# Nanobody mutations against a putative DNA-binding protein

The target was a putative DNA-binding protein from the Bacteroidota/Chlorobiota group, possibly a single domain of it. The binder was a nanobody (VHH) of 116 residues.

Target sequence: MKTSDKNYLEKVGENIAKLRREKEMSQMDVCAIIDMDKPNLSAIENGRQNATILTLKKIANALEVDVSNFFLFSE

Starting nanobody: QLQLVESGGGLVQAGGSMRLSCAASGSISGLIMGWHRQAPGKQRELVAAISSRRPNYDDSVKGRFTISRDNTKNTVYLQMNSLKVEDTAVYYCARLGSGSRRKWYWGQGTQVTVSS

Structure prediction before any mutation:
């Protein structure tokens, strides 16, 4: 995996974690809703896993946000 | 409207075990069920959840607590082993709302007190 791809996954994961915290939801809360193992969500949020588009859509639905928000980088 | 009634709480010594039960007034088949707890002065937190496929646990209880369900009896259980004083809380049975509503609906709760 290229360094630029790792950096991209980290930025996406950081946005997921930020949005989740703004919703006052734990990783456990999201995993219960989407029936996901907690280590898997942790890996996604830390940029260690390249989640599928459908997985990201499940996470976005659990957070009640549009999946496009995961890709909005304010830098 | 599905009603949830918890039972089985009480006083237990640290290191002990306790089993909580949650009786639902109707079918729980297909629902995501869970147990939340609220310690004095703290926010309510989800500690265990169970779908039709798998249980999930908060790190603070993993390996000590086991959630299970019996859909024929519309009942959810929480087996709590190796209890610690920090497990002292009101425990709430909960169901997750369906469709676009992603909110937990809780019962009245049952007190669990772990003494040293």
């Amino acid at each position: 995996m290229k360094t630029s791809d790792k950096n991209y996954l980290e930025k996406v994961g950081e946005n997921i974690a930020k949005l989740r915290r703004e919703k006052e939801m734990s990783q456990m809360d999201v995993c219960a809703i989407i029936d996901m193992d907690k280590p898997n969500l942790s890996a996604i949020e830390n940029g260690r896993q390249n989640a599928t588009i459908l997985t990201l859509k499940k996470i976005a639905n659990a957070l009640e946000v549009d999946v496009s928000n995961f890709f909005l980088f304010s830098e | 409207q599905l009603q949830l009634v918890e039972s089985g709480g009480g006083l237990v010594q640290a290191g002990g075990s306790m089993r909580l039960s949650c009786a639902a007034s109707g079918s729980i088949s297909g629902l995501i069920m869970g147990w939340h707890r609220q310690a004095p002065g703290k926010q309510r937190e989800l500690v265990a959840a169970i779908s039709s496929r798998r249980p999930n646990y908060d790190d603070s209880v993993k390996g000590r607590f086991t959630i299970s369900r019996d859909n024929t009896k519309n009942t959810v259980y929480l087996q709590m082993n190796s209890l610690k004083v920090e497990d002292t809380a009101v425990y709430y049975c909960a169901r997750l709302g369906s469709g676009s509503r992603r909110k937990w609906y809780w019962g009245q709760g049952t007190q669990v007190t772990v003494s040293s």

The site combined nonpolar helical residues of the target, including Met28, Ala32 and Ile33, with an acidic loop (Asp35, Met36, Asp37) followed by Lys38. Residues below belong to the binder unless marked as the target's, and numbering is sequential along each chain, with no antibody scheme applied.

All structures and outcomes came from computation, not from experiment. Each mutant was built on the best design up to that point, called the working design.

## Mutant 1: Asn56Ser/Leu96Tyr

Asn56 in CDR2 lay against target Met28 and hydrogen-bonded to the backbone of target Met36, while Leu96 in CDR3 rested on target Ile33. Benchmarked against the starting design, Asn56Ser/Leu96Tyr ranked lower for predicted binding and was dropped. The complex could not be modelled reliably. Serine may have been too short to reach the target backbone, or tyrosine a poor fit beside the helix.

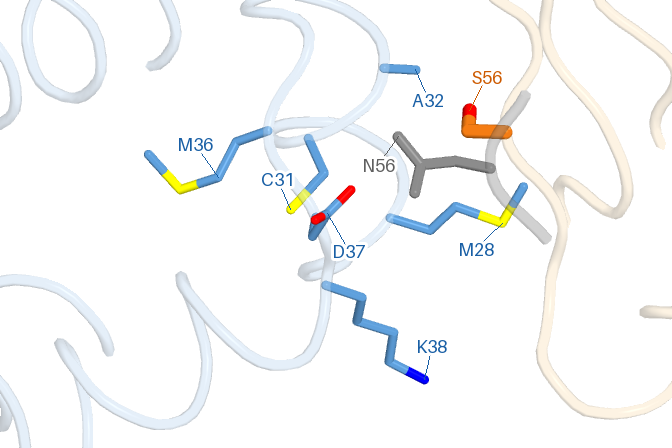
Asn56Ser near target Met28, Met36 and Lys38, with the old side chain gray, the new one orange and target residues blue. Only one of the repeated predictions is pictured each time, with dashes for its possible hydrogen bonds; the text follows the consensus of the predictions, so the two can differ.

## Mutant 2: Arg54Asp/Trp104Met

Arg54 in CDR2 formed salt bridges with target Asp35 and Asp37, and Trp104 in CDR3 covered target Ala32. Put simply, the mutations were predicted to make the binder stick less tightly, and they were discarded. No dependable structure emerged. The acidic loop probably repelled an aspartate, though losing the broad tryptophan ring may also have mattered.

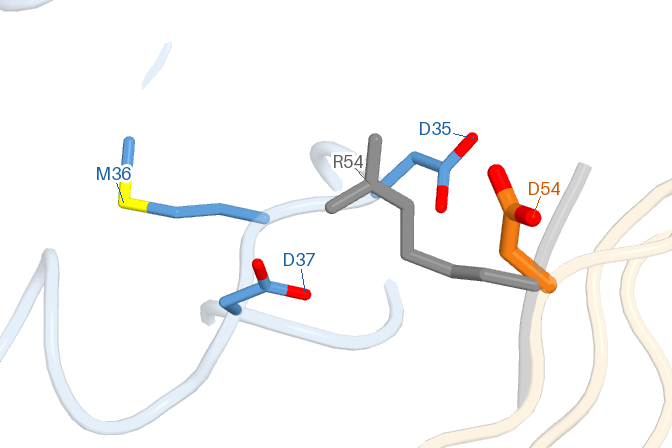
Arg54Asp, overlaid on the earlier design's pose, with target Asp35, Met36 and Asp37.

## Mutant 3: Arg54Tyr/Leu96Trp

Aromatic rings replaced Arg54, which paired with the target's loop aspartates, and Leu96, which met target Ile33. With Arg54Tyr/Leu96Trp, the modelled binder appeared to bind less tightly, so the starting design stayed. The mutant's placement was uncertain, leaving lost charge pairing and excess bulk as possible causes.

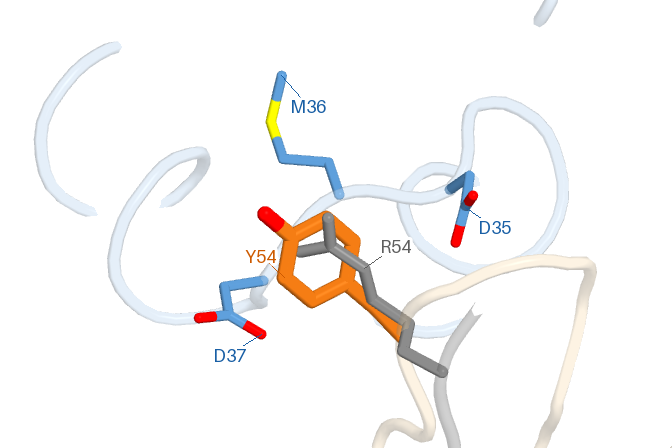
Arg54Tyr beside target Asp35, Met36 and Asp37.

## Mutant 4: Ser52Glu/Arg102Pro

Ser52 in CDR2 had no consistent contact with the target, while Arg102 in CDR3 leaned on target Ile33. The mutant's predicted affinity came out ahead, and it became the working design. Glu52 also lacked a stable partner, and Pro102 only grazed target Ile33, so the contacts did not explain the gain. Proline restricts backbone motion and may have steadied CDR3, but neither mutation was tested alone.

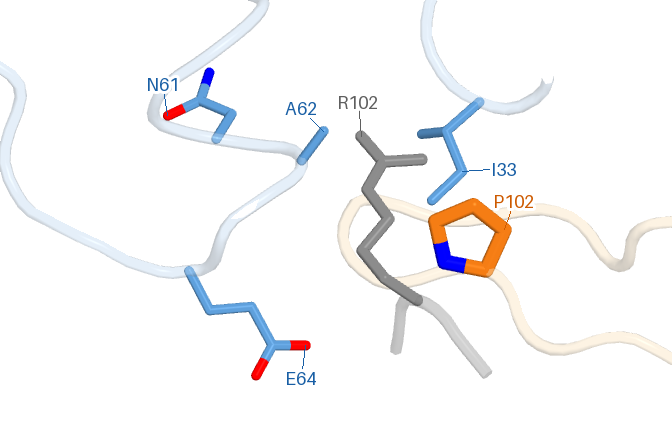
Arg102Pro near target Ile33, Ala62 and Glu64.

## Mutant 5: Ser51Asp/Asn56Met/Leu96Gln

Ser51 in CDR2 hydrogen-bonded to target Asp35, and Leu96 sat on target Ile33. Asn56 touched target Met28 and bonded to the target backbone at Met36 and Lys38. In the computed complex, the triple mutation strongly reduced affinity and was rejected. Although the geometry was unresolved, each change had a plausible cost: aspartate faced a like charge, methionine could not replace the amide's hydrogen bonds, and glutamine brought a polar group to a nonpolar patch.

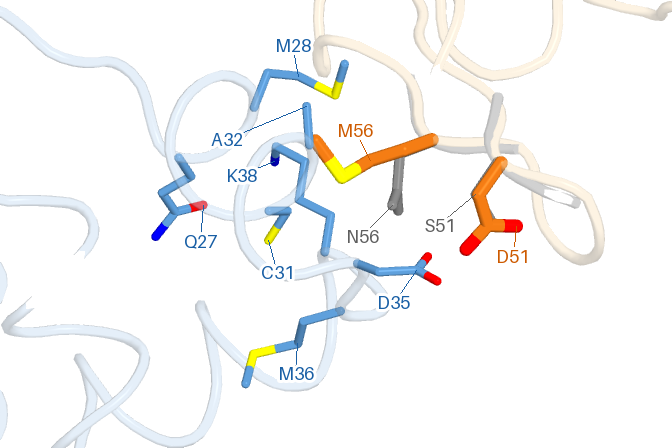
Asn56Met and Ser51Asp, overlaid on the earlier design's pose, with target Met28, Asp35, Met36 and Lys38.

## Mutant 6: Ala49Lys/Asp58Tyr

In CDR2, Ala49 lightly touched target Met28 and Ala32, and Asp58 brushed target Met28. Benchmarked against the working design, Ala49Lys/Asp58Tyr ranked far lower for predicted binding and was dropped. The model gave no trustworthy arrangement. A long lysine in place of a methyl group may have kept the surfaces from settling together.

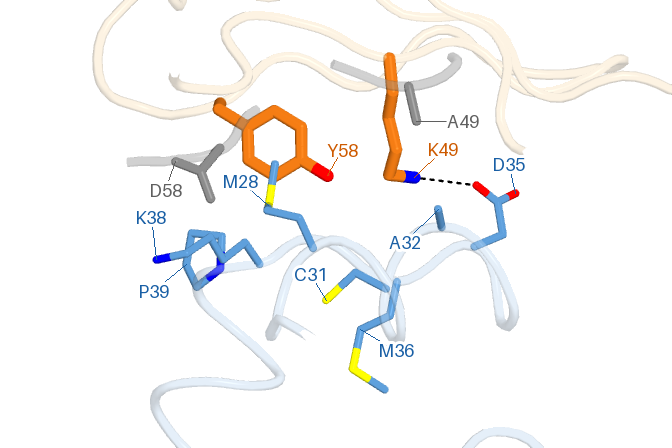
Ala49Lys and Asp58Tyr near target Met28, Ala32 and Lys38.

## Mutant 7: Ser29Ile/Ile32Thr/Gly97Asp

Ser29 in CDR1 and Gly97 in CDR3 made no lasting target contact, while Ile32 in CDR1 skimmed target Ala32 and Ile33. Put simply, the binder was predicted to stick more tightly, and all three mutations were carried forward. Thr32 just reached target Ala32, and Ile29 and Asp97 found no regular partners. The contacts offered no explanation, though loop shape may have changed.

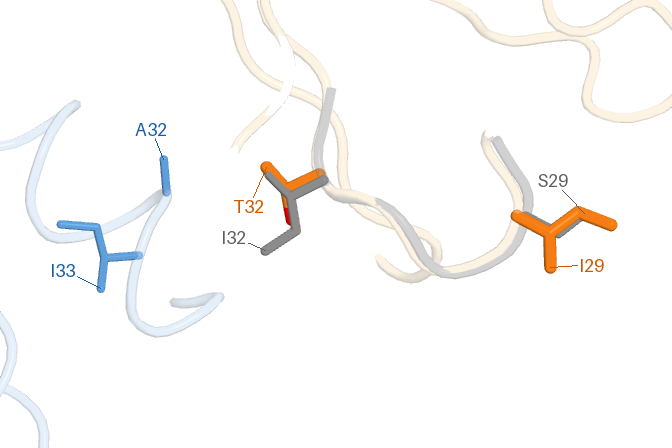
Ile32Thr and Ser29Ile with target Ala32 and Ile33.

## Mutant 8: Ala49Asn/Leu96Val

Ala49 sat at the edge of target Met28 and Ala32, and Leu96 pressed against target Ile33. With Ala49Asn/Leu96Val, the modelled binder appeared to bind far less tightly, and the working design stood. No reliable complex was obtained. Asparagine may have been too large for the space at position 49, and valine too short to reach the helix.

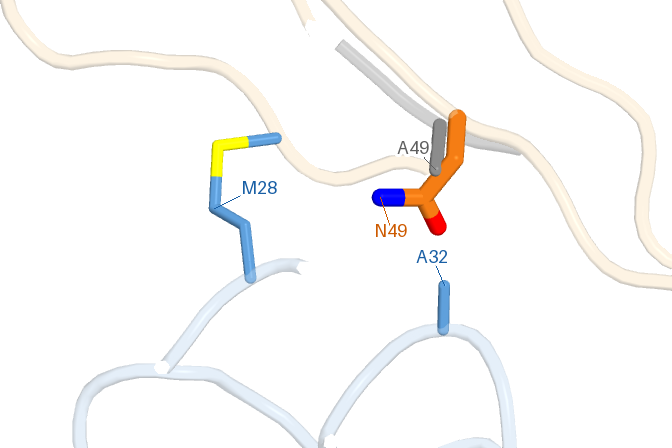
Ala49Asn beside target Met28 and Ala32.

## Mutant 9: Thr32Leu/Tyr57Phe/Leu96Tyr

Thr32 grazed target Ala32, Tyr57 in CDR2 grazed target Met28 and Lys38, and Leu96 rested on target Ile33. Set against the working design, the mutant's predicted affinity came out far behind, and it was discarded.

Leu32 packed against target Ala32, Tyr96 kept the contact with target Ile33, and Phe57 brushed only target Met28. Arg53 gained a salt bridge to target Asp35. However, Asn56 traded target Met28 for target Cys31 and lost its hydrogen bonds to the target backbone. The bulkier side chains may have shifted the binder enough to dislodge that anchor.

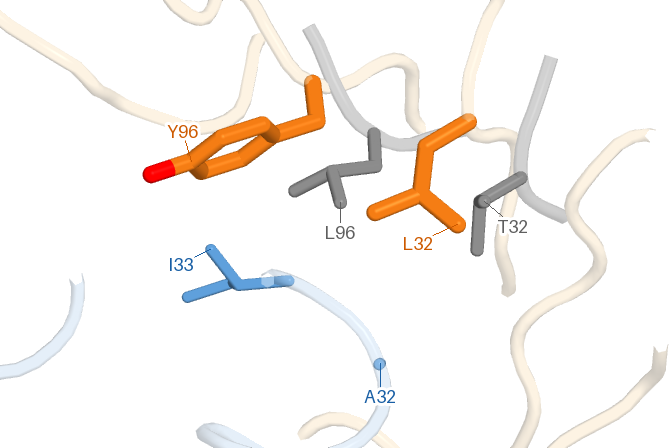
Leu96Tyr and Thr32Leu with target Ala32 and Ile33.

## Mutant 10: Ala49Leu/Tyr57Trp

Both positions bordered target Met28, with Ala49 also skimming target Ala32 and Tyr57 skimming target Lys38. Ala49Leu/Tyr57Trp was computed to be a strongly affinity-reducing change and was not kept. The binding mode was unclear, but crowding probably outweighed any benefit from added hydrophobic surface.

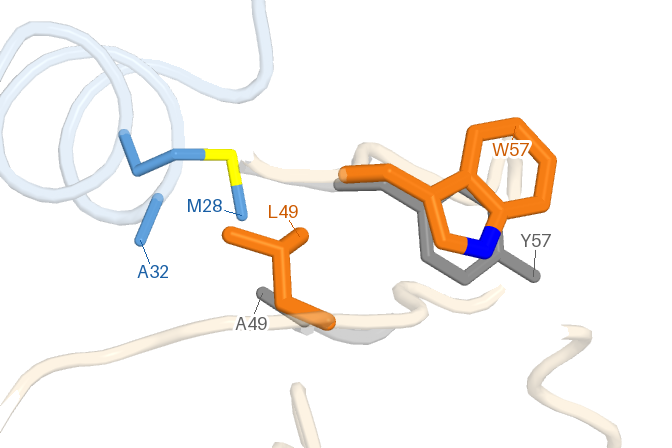
Ala49Leu and Tyr57Trp near target Met28 and Ala32.

## Mutant 11: Pro55Ala/Ser98Leu

Neither Pro55 in CDR2 nor Ser98 in CDR3 consistently touched the target. Benchmarked against the working design, Pro55Ala/Ser98Leu ranked higher for predicted binding and replaced it.

Leu98 now packed against target Ile33, while Ala55 had no stable contact. Elsewhere, Arg53 gained a salt bridge to target Asp35, Asn56 settled against target Lys38, and Leu96 reached target Ala32. Leucine plausibly extended the nonpolar cover over the helix, and removing proline may have let CDR2 adjust. Their contributions could not be separated.

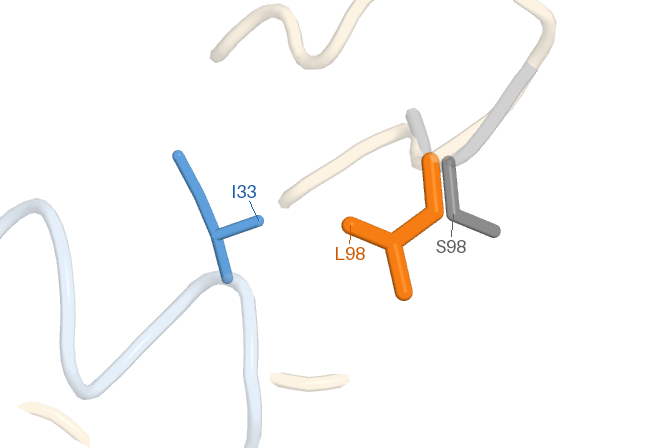
Ser98Leu beside target Ile33.

## Mutant 12: Ser51Thr/Arg54Asp

Ser51 hydrogen-bonded to target Asp35, and Arg54 stretched along the target loop, pairing with its Asp35 and Asp37. Put simply, the binder was predicted to stick far less tightly, and the mutations were dropped. There was no credible model of the complex. As in mutant 2, repulsion between Asp54 and the acidic loop was a likely contributor.

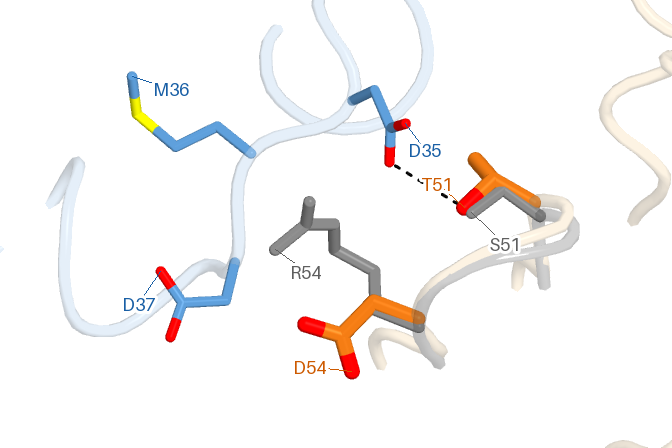
Arg54Asp and Ser51Thr with target Asp35, Met36 and Asp37.

## Mutant 13: Ala49Tyr/Tyr57Met

Ala49 made glancing contact with target Met28 and Ala32, as did Tyr57 with target Met28 and Lys38. With Ala49Tyr/Tyr57Met, the modelled binder appeared to bind much less tightly, so the working design stayed.

Tyr49 packed against target Met28, Cys31 and Ala32 and hydrogen-bonded to the target backbone at Cys31 and Met36. Met57 only brushed target Met28. Meanwhile, Asn56 lost its packing against target Asp37 and Lys38 and its bond to the latter's backbone. The ring may have made its contacts at the expense of a better CDR2 arrangement.

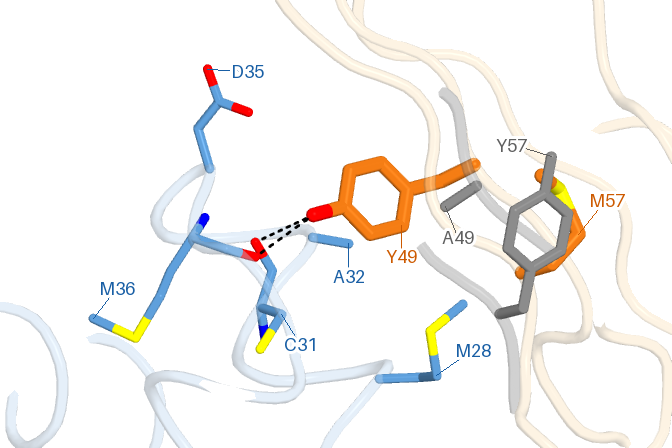
Ala49Tyr and Tyr57Met near target Met28, Cys31, Ala32 and Met36.

## Mutant 14: Ser51Met/Tyr57Glu/Asp58Tyr

Ser51 bonded to target Asp35, while Tyr57 and Asp58 lay at the fringe of target Met28. The mutant's predicted affinity came out far behind the working design's, and it was rejected. Its contacts could not be assigned with confidence. Replacing serine's small hydroxyl with a long nonpolar chain was one likely cost.

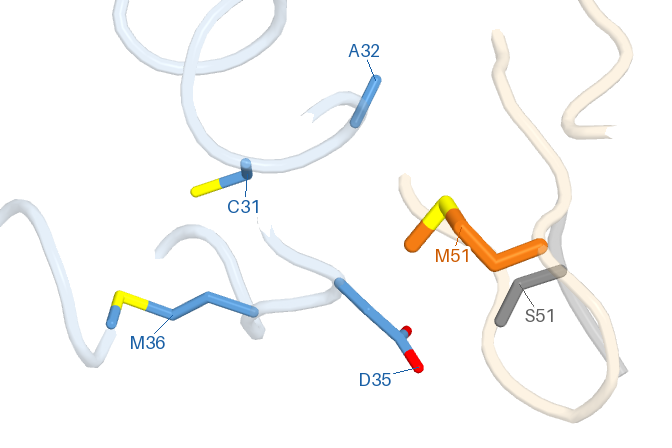
Ser51Met near target Cys31, Ala32, Asp35 and Met36.

## Mutant 15: Arg53His/Arg54Tyr/Arg101Lys

Each arginine was salt-bridged: Arg53 to target Asp35, Arg54 to target Asp35 and Asp37, and Arg101 in CDR3 to target Glu64. In the computed complex, this was an affinity-reducing change, and it was not kept.

His53 hydrogen-bonded to target Asp35, Tyr54 lay along the acidic loop, and Lys101 still touched target Glu64, but none formed a salt bridge. Asn56 also lost its packing against target Met28. The new contacts apparently did not make up for these losses.

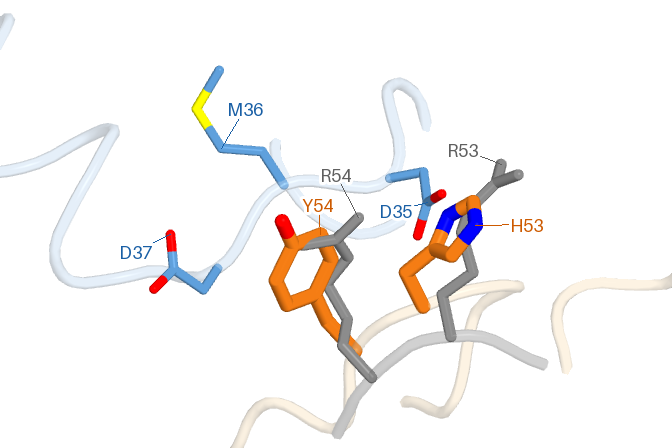
Arg54Tyr and Arg53His with target Asp35, Met36 and Asp37.

## Mutant 16: Ser51Asn/Arg54His

Ser51 and Arg54 both held target Asp35, and the arginine also engaged target Met36 and Asp37. Benchmarked against the working design, Ser51Asn/Arg54His ranked far lower for predicted binding and was dropped.

Asn51 bonded to the backbone of target Ala32 instead, and His54 hydrogen-bonded to target Asp35 without forming salt bridges. Glu52 also came close to that aspartate. Repulsion between these like charges, together with the lost serine bond, may have outweighed the added contacts.

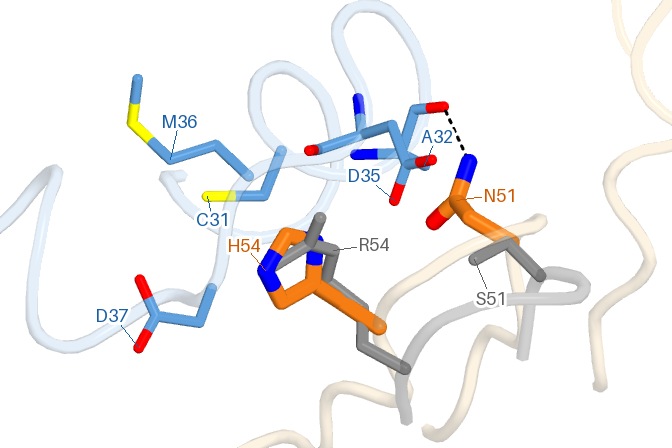
Arg54His and Ser51Asn near target Ala32, Asp35 and Asp37.

## Mutant 17: Ser51Thr/Arg101Lys/Pro102Tyr

Ser51 bonded to target Asp35, Arg101 paired with target Glu64, and Pro102 by now rested on target Ile33. Put simply, the binder was predicted to stick less tightly, and the working design stood. Thr51 preserved the hydrogen bond and Tyr102 covered target Ile33 and Ala62, but Lys101 scarcely reached target Glu64. As in mutant 15, lysine did not keep that salt bridge, which may have contributed.

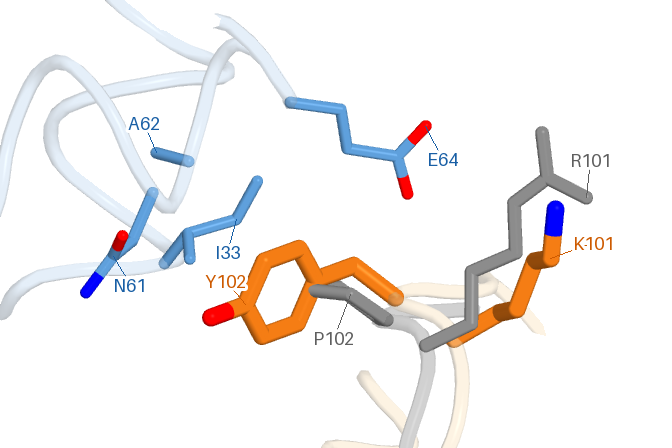
Pro102Tyr and Arg101Lys near target Ile33, Ala62 and Glu64.

## Mutant 18: Arg54Gln/Tyr57Thr

Arg54 spanned the target's acidic loop, and Tyr57 lightly touched target Met28 and Lys38. With Arg54Gln/Tyr57Thr, the modelled binder appeared to bind about as tightly as before, and the working design was retained.

Gln54 hydrogen-bonded to target Asp35 and to the target backbone at Asp35 and Asp37, while Thr57 remained peripheral. Asp58 gained packing against target Met28, and Leu96 lost it against target Ile33. Neutral hydrogen bonds could apparently stand in for the salt bridges at position 54, at least alongside Thr57.

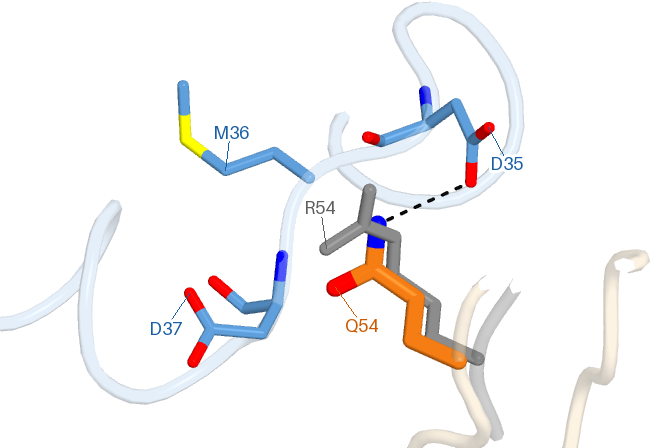
Arg54Gln beside target Asp35, Met36 and Asp37.

## Mutant 19: Arg54Lys/Tyr57Ile/Asp58Thr

Arg54 paired with target Asp35 and Asp37 and bonded to the former's backbone, while Tyr57 and Asp58 skirted target Met28. The mutant's predicted affinity came out behind, and it was discarded. Ile57 stayed marginal and Thr58 packed against target Met28. Lys54 kept the salt bridge to target Asp37 but lost the polar bonds to target Asp35, suggesting that positive charge alone was not enough.

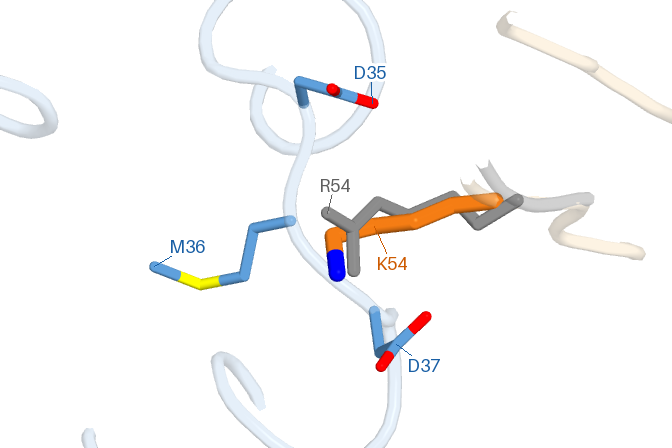
Arg54Lys beside target Asp35, Met36 and Asp37.

## The final design

The best design was mutant 11, which carried Ser29Ile/Ile32Thr/Ser52Glu/Pro55Ala/Gly97Asp/Ser98Leu/Arg102Pro. It ranked far above the start for predicted binding, and its interface was modelled with confidence.

Final sequence: QLQLVESGGGLVQAGGSMRLSCAASGSIIGLTMGWHRQAPGKQRELVAAISERRANYDDSVKGRFTISRDNTKNTVYLQMNSLKVEDTAVYYCARLDLGSRPKWYWGQGTQVTVSS

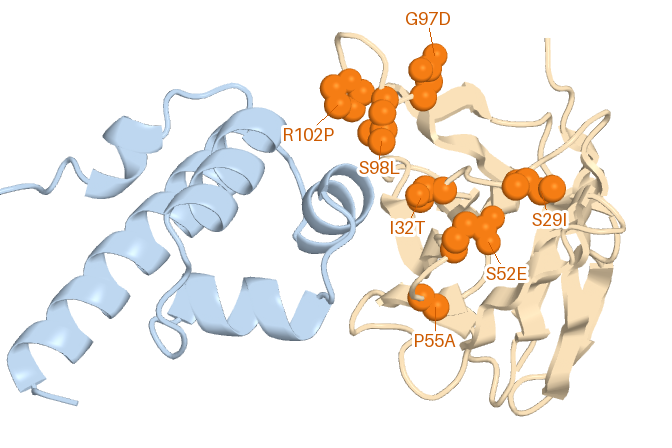
The final complex, with the target pale blue, the binder pale orange and side chains that differ from the start as orange spheres.

## What this target wants from a binder

The predictions favored a polar CDR2 against the target's acidic loop. A small hydroxyl at Ser51 and a positive charge at Arg53 met target Asp35, while the Asn56 amide bonded to the target backbone at Met36 and Lys38. Position 54 suited a long side chain able to hydrogen-bond across the loop, with arginine retained and glutamine apparently tolerated. Further salt bridges joined Arg101 to target Glu64 and framework Asp59 to target Lys38.

Over the helix, the predictions favored nonpolar cover: Leu96, Leu98 and Pro102 around target Ile33, Leu96 and Trp104 on target Ala32, and framework Leu46 on target Met28. The predicted gains came mostly from changing residues with little or no target contact while leaving the polar anchors intact.

The predictions disfavored anything larger than alanine at 49, aspartate or aromatic rings at 54, lysine at 54 or 101, and the replacements tried for Ser51, Asn56 and Leu96. Because every mutant combined mutations, these preferences were inferred from recurring patterns. Extra contacts were a poor guide when they came with lost Asn56 hydrogen bonds or with an acidic side chain close to target Asp35.